Designing a nanobody against a GreA/GreB C-terminal domain protein

The target is a transcription elongation factor GreA/GreB C-terminal domain-containing protein from Alphaproteobacteria: MTDASRPPIHLIDTEAERLGDLALAAEARLPEAAGLLLREIERAAVHAAESFPQGVVRMGARVDFVDEGTGARRTVELVYPPEADIGAGKLSILSLVGAGLIGLAEGQTIRWPDRSGAERLLKIERVLFGQD

The starting nanobody, numbered sequentially, is: QVQLVESGGGLVQAGGSLRLSCAASGLTFSTYITGWFRQAPGKEREFVAAILVDGITNYADSVKGRFTISRDNSKNTQYLQMNSLKPEDTAVYYCAADRDGIGSSDGSGYYWGQGTQVTVSS

Predicted starting complex, target first:
């Protein structure tokens, strides 16, 4: 029941195009993340940049989220792959977590298997874009 | 069961070089963010270097230009080449593999090795 009716993610029209091109180019190299991203783009609700909803993850957003099982909190900035930087908290869109976050809103939860196979619930608490 | 086993630490004169190795079992490095952290006595563990899943490398500012991370996927082993070593590089160096898939710089959510001591004398 849980996987049949997820609402579409929200994307800016120009970002949807750029992310689609990126994912297609990366598909052979990073099939899991690229595949997820392509599937979500295909069913996305697409907006012009000036009408994009507040509190929704977009490229360049800073995202605070929490692992609901452990209470651990994380902050990342979602970026394109050349800008990925662990020291600065910049997470690539071509990571599984990054591909899973794009287009989601504050208060939404993603169901996430970690690399050990344990399933985690990651709740988006705050999305900031531009000036705080 | 994941095991990360570091080797290659030791005592070296300032300006010298060391190469650390980390062999993994129970996971395949090529599908993880993997890297190195270090901890000096009385200090918090700090990020040193990482290889992202797509092959991009990241370095802490304090080691850029002196340290090089690399990985040999056929041997399931990663390396840290440390050149131009300074006394402030003295620390226990830890091999790490990112269990959470986020790539945190504070060390949360990683599998860890037991560490290898690097001591740089002046």

All structures and binding outcomes here come from prediction rather than measurement.

The first variant puts glutamate in place of Asp100, valine in place of Ile102, asparagine in place of Gly103 and lysine in place of Ser108, all in the nanobody's CDR3. It underperforms the starting design in silico. Glu100 keeps the salt bridges to target Arg74 and Arg120, and Val102 keeps isoleucine's partners, so the contacts offer no clear explanation.

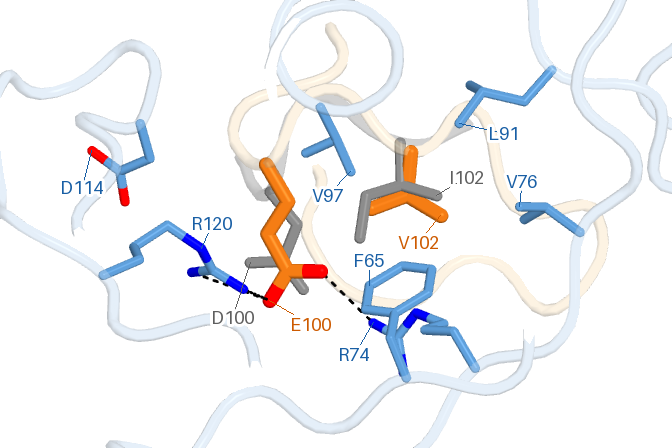
Glu100 and Val102 near target Arg74 and Arg120, with old side chains gray, new ones orange and target residues blue. In every panel, a dashed line is a polar contact in that particular model; the description keeps to bonds found in a majority of the models.

Isoleucine in place of Val53 in CDR2, aspartate in place of Gly101 and glutamate in place of Ile102 are predicted to improve binding, making this the current lead. Where glycine only grazed the surface, Asp101 hydrogen-bonds to the backbone of target Leu96 and Val97, both helical residues. Glu102 pairs with target Arg74 and Arg120. Both acids plausibly help, though neither is tested alone.

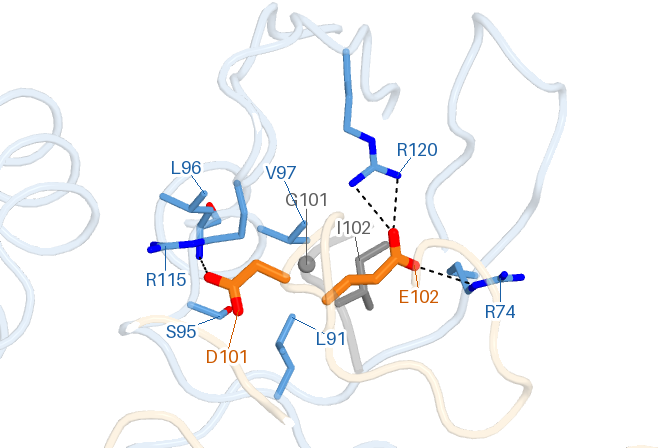
Glu102 and Asp101 with target Arg74, Leu96, Val97 and Arg120.

With aspartate in place of Thr31 in CDR1, glutamate in place of Asp54, and leucine in place of both Asp101 and Ser105, the modelled interface deteriorates sharply. Leu101, whose side chain cannot hydrogen-bond, loses the links to target Leu96 and Val97. Glu54 also gives up a salt bridge to target Arg29.

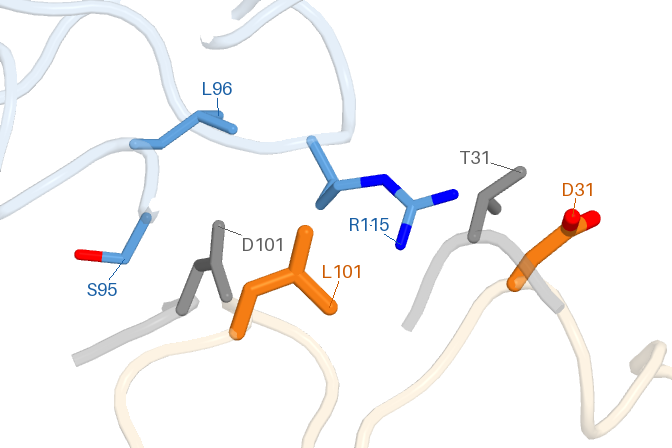
Leu101 and Asp31 with target Ser95, Leu96 and Arg115.

Phenylalanine in place of Tyr32 and leucine in place of Asp101 are predicted to be strongly deleterious. Phe32 rests against target Arg115 as tyrosine did, whereas Leu101 touches target Leu96 without aspartate's hydrogen bonds. That makes leucine the likelier cause.

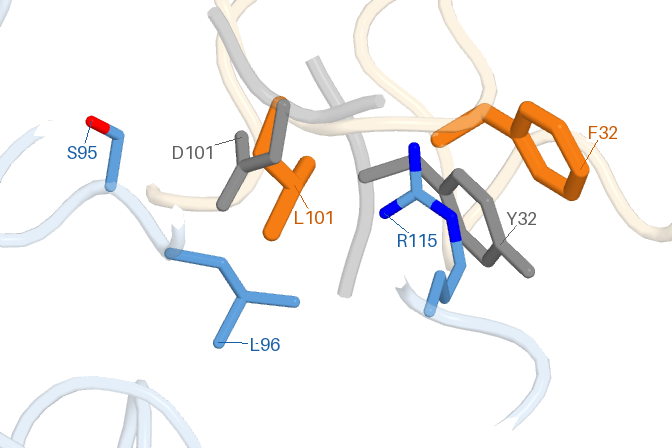
Leu101 and Phe32 with target Leu96 and Arg115.

Tryptophan in place of Leu52 and threonine in place of Asn58, both in CDR2, with alanine in place of Gly103, are predicted to impair binding. Trp52 retains contact with target Ala84 and Ile86, but Thr58 loses the hydrogen bond to the latter's backbone, perhaps because its reach is shorter.

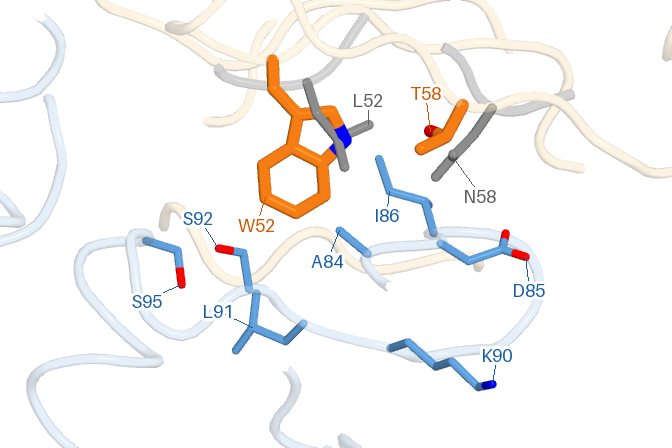
Trp52 and Thr58 with target Ala84, Asp85 and Ile86.

A variant with glutamate in place of Thr31, glutamine in place of Arg99 and tyrosine in place of Asp101 greatly underperforms in silico. Neutral Gln99 loses the salt bridge to target Asp114 and the backbone bond to target Arg115. Tyr101 finds no lasting partner, possibly being too bulky for aspartate's site.

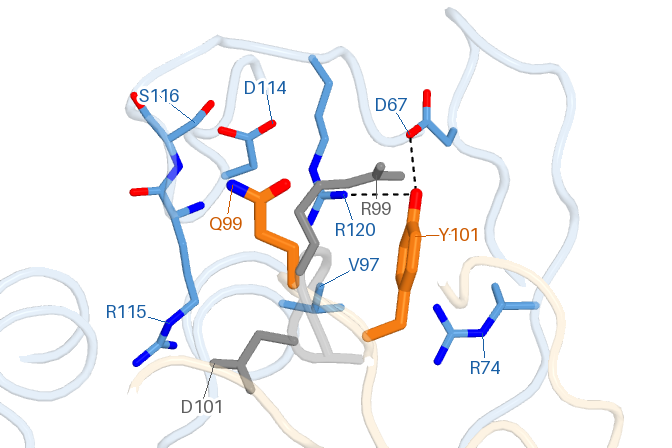
Tyr101 and Gln99 with target Val97, Asp114 and Arg115.

Lysine in place of Arg99, tryptophan in place of Asp100, alanine in place of Ser105 and glutamate in place of Ser108 are predicted to be beneficial, and all four pass into the current lead. Asp100 paired with target Arg120 but sat near the like charge of target Asp114. Trp100 lies against both and reaches target Thr70 and Ala72. Trading repulsion for broad packing may explain the gain, although the other mutations could contribute.

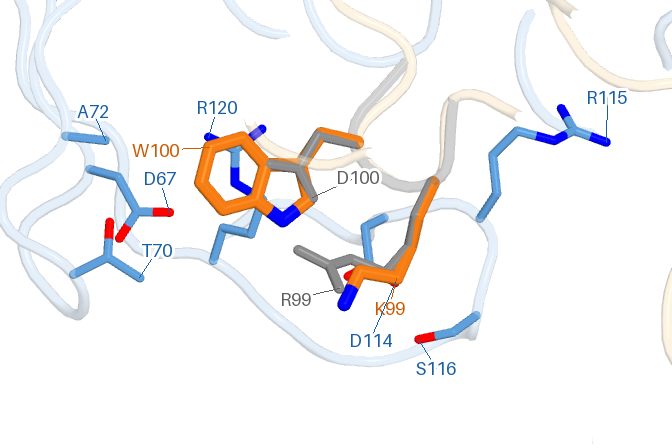
Trp100 and Lys99 with target Thr70, Asp114, Arg115 and Arg120.

Lysine in place of Tyr32, tyrosine in place of Lys99, valine in place of Glu102 and aspartate in place of Ser104 are predicted to impair binding severely. Lys32 loses contact with target Arg115, which may repel it. Val102 cannot form glutamate's salt bridges, and a new one from Asp104 to target Arg74 does not rescue the variant.

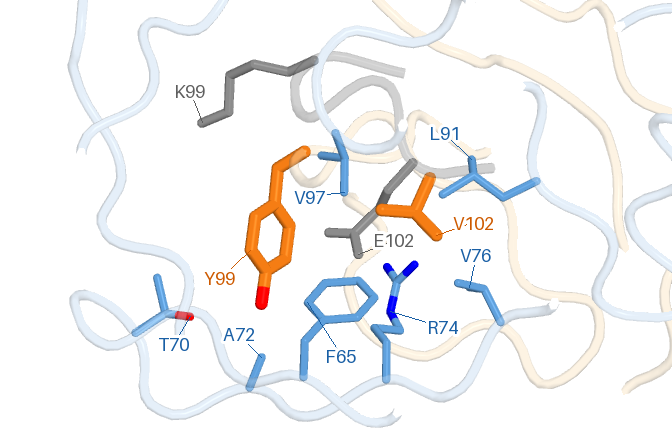
Val102 and Tyr99 with target Phe65, Arg74 and Val97.

With methionine in place of Asn58 and aspartate in place of Glu102, the modelled interface deteriorates markedly. Met58 forfeits the hydrogen bond to target Ile86. Asp102 still pairs with target Arg74 but no longer reaches target Arg120 or Phe65, suggesting that length matters alongside charge.

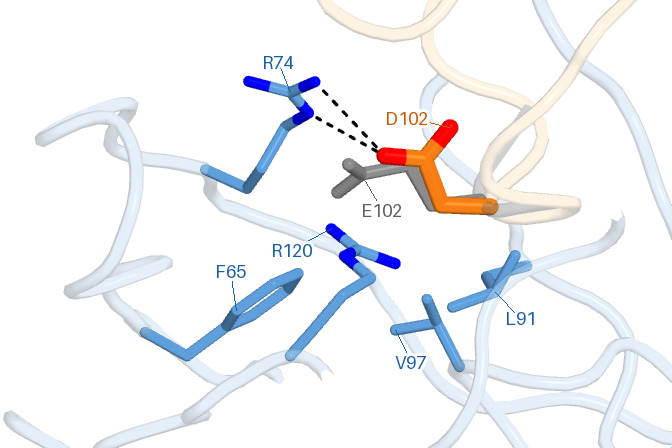
Asp102 with target Phe65, Arg74 and Arg120.

Glutamate in place of Tyr32, tyrosine in place of Asp54, valine in place of Trp100 and threonine in place of Ser104 are predicted to be highly deleterious. No reliable binding geometry emerges, so the new contacts are unknown. The mutations remove the ring lying on target Arg115, the acid paired with target Arg29 and tryptophan's broad surface.

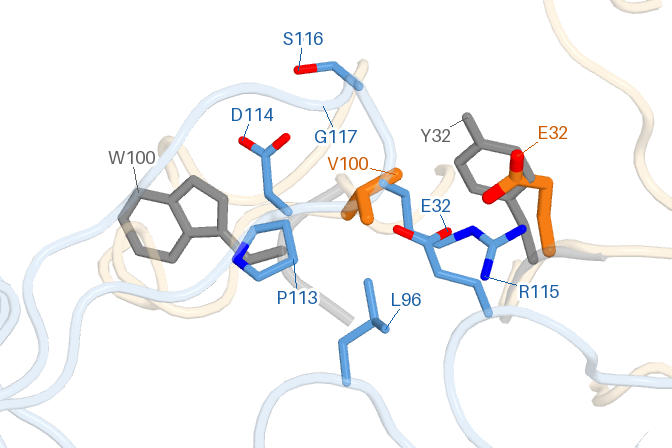
Val100 and Glu32, overlaid on the current lead's pose, with target Asp114 and Arg115.

Arginine in place of Ile56, aspartate in place of Trp100, isoleucine in place of Glu102 and glycine in place of Ser104 underperform by a wide margin in silico. Asp100 pairs with target Arg74 but lacks tryptophan's packing. Ile102 preserves glutamate's packing without its salt bridges, and neighbouring Asp101 loses its backbone bond to target Val97.

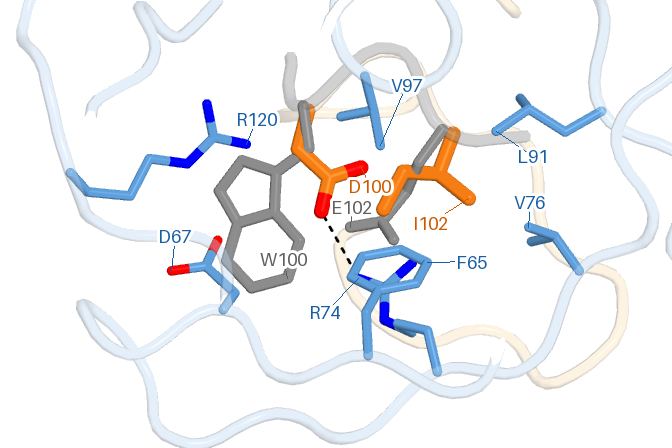
Ile102 and Asp100 with target Arg74, Val97 and Arg120.

Arginine in place of Lys99, again with aspartate in place of Trp100, isoleucine in place of Glu102 and glycine in place of Ser104, is predicted to impair binding greatly. Arg99 keeps the backbone bond to target Arg115, which points toward the shared mutations. Asp100 sits near negatively charged target Asp114, and glutamate's salt bridges are gone.

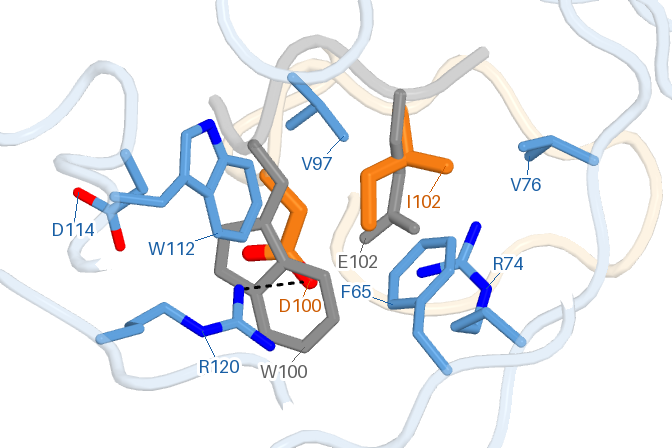
Ile102 and Asp100 with target Arg74, Asp114 and Arg120.

Isoleucine in place of Glu102, glycine in place of Ser104 and serine in place of Ala105 make the modelled interface deteriorate steeply, even with Trp100 retained. Ser105 touches target Ile86 as alanine did, but Ile102 contacts only target Phe65. Asp101 again loses its bond to target Val97, so Glu102 or Ser104 may help position the loop.

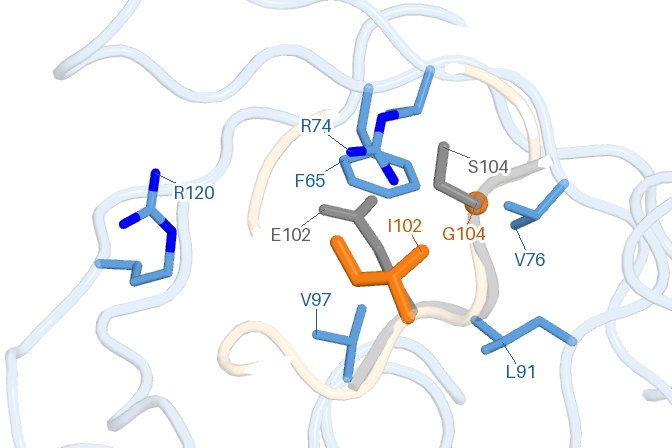
Ile102 and Gly104 with target Phe65, Arg74 and Val97.

Glutamine in place of Asn58 and isoleucine in place of Glu102 are predicted to be strongly deleterious. Gln58, still an amide, hydrogen-bonds to the backbone of target Ala84 and Ile86. Ile102 exchanges all of glutamate's partners for target Trp112, making it the more probable cause.

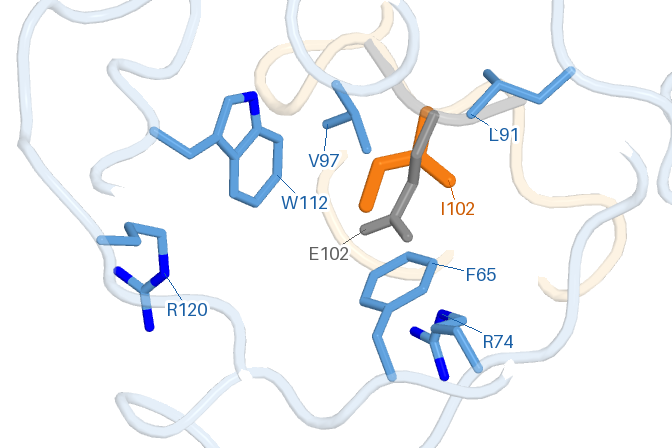
Ile102 with target Arg74, Trp112 and Arg120.

A variant with tryptophan in place of Thr31, leucine in place of Asp54, serine in place of Gly103 and aspartate in place of Ser104 severely underperforms in silico. It cannot be placed on the target with confidence. Thr31 had hydrogen-bonded to target Arg115 and Asp54 had paired with target Arg29, but the cause remains unresolved.

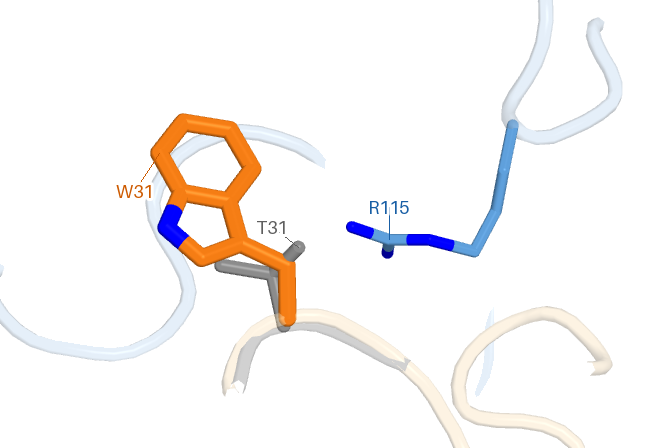
Trp31, overlaid on the current lead's pose, with target Arg115.

Tyrosine in place of Ile56, arginine in place of both Lys99 and Gly103, and histidine in place of Asp101 are predicted to impair binding greatly. The pose is uncertain. Removing the aspartate that bonds to target Leu96, while adding positive charge near the target's arginines, is a plausible explanation.

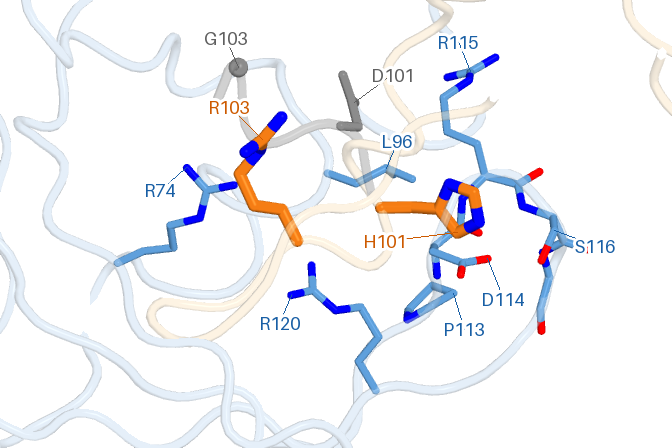
His101 and Arg103, overlaid on the current lead's pose, with target Arg74, Leu96 and Arg115.

With serine in place of Ile56, glutamine in place of Asn58, aspartate in place of Trp100 and isoleucine in place of Glu102, the modelled interface deteriorates sharply. The smaller Ser56 loses contact with target Pro82, Ile102 lacks the salt bridges, and Asp100, though paired with target Arg74, faces the like charges of target Asp67 and Asp114.

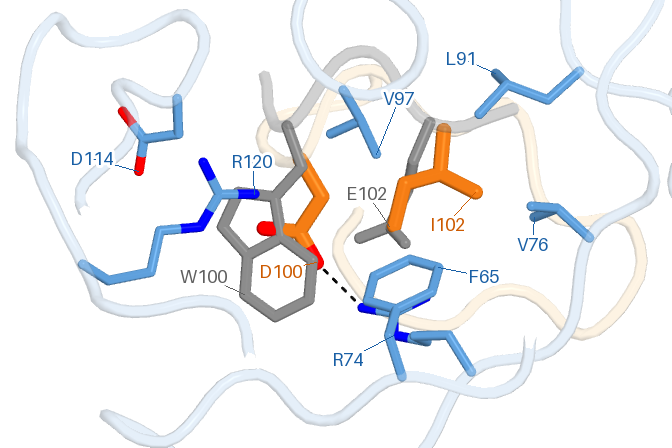
Asp100 and Ile102 with target Arg74, Asp114 and Arg120.

Valine in place of Ile33 in CDR1 and phenylalanine in place of Leu52 in CDR2 outperform the current lead in silico and are kept. Ile33 only brushed target Ile86, and Val33 makes no persistent contact. Phe52 covers target Ala84 and Ile86 as leucine did. The ring may fit this nonpolar patch better, but the contacts do not settle the reason.

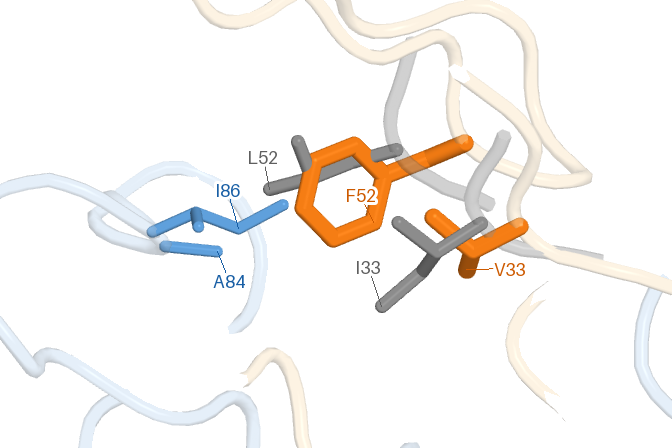
Phe52 and Val33 with target Ala84 and Ile86.

This variant is the best overall, with a confidently modelled interface, and far outperforms the starting design in silico. It carries Val33, Phe52, Ile53, Lys99, Trp100, Asp101, Glu102, Ala105 and Glu108.

Its sequence is: QVQLVESGGGLVQAGGSLRLSCAASGLTFSTYVTGWFRQAPGKEREFVAAIFIDGITNYADSVKGRFTISRDNSKNTQYLQMNSLKPEDTAVYYCAADKWDEGSADGEGYYWGQGTQVTVSS

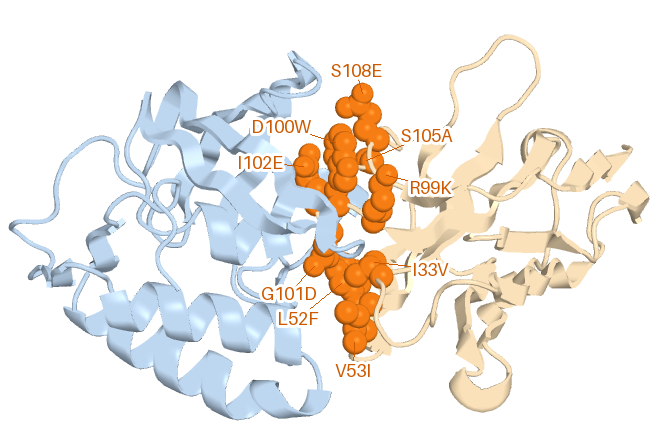
The whole final complex, with the target pale blue, the nanobody pale orange and side chains that differ from the start as orange spheres.

The predictions favor a nanobody whose CDR3 meets the target's arginines with well-placed acids. Position 101 suits aspartate, which bonds to the backbone of target Leu96 and Val97 and pairs with target Arg115. Position 102 suits glutamate, long enough to bridge target Arg74 and Arg120, with Glu108 also engaging the former. Position 100 appears to prefer a large aromatic side chain to an acid, since target Asp114 lies close by. At position 99, either lysine or arginine can support the backbone bond to target Arg115.

Around this core, the favored design has Tyr32 against target Arg115, hydrophobic Ile53 against target Leu30, and an amide at position 58 bonding to the backbone of target Ala84 and Ile86. Nonpolar Phe52, Ala105 and framework Phe47 gather around target Ile86. The predictions disfavor leucine or aromatic rings at 101, hydrophobic or shorter side chains at 102, and loss of the amide at 58. Because every variant combines mutations, these preferences are inferences from recurring patterns.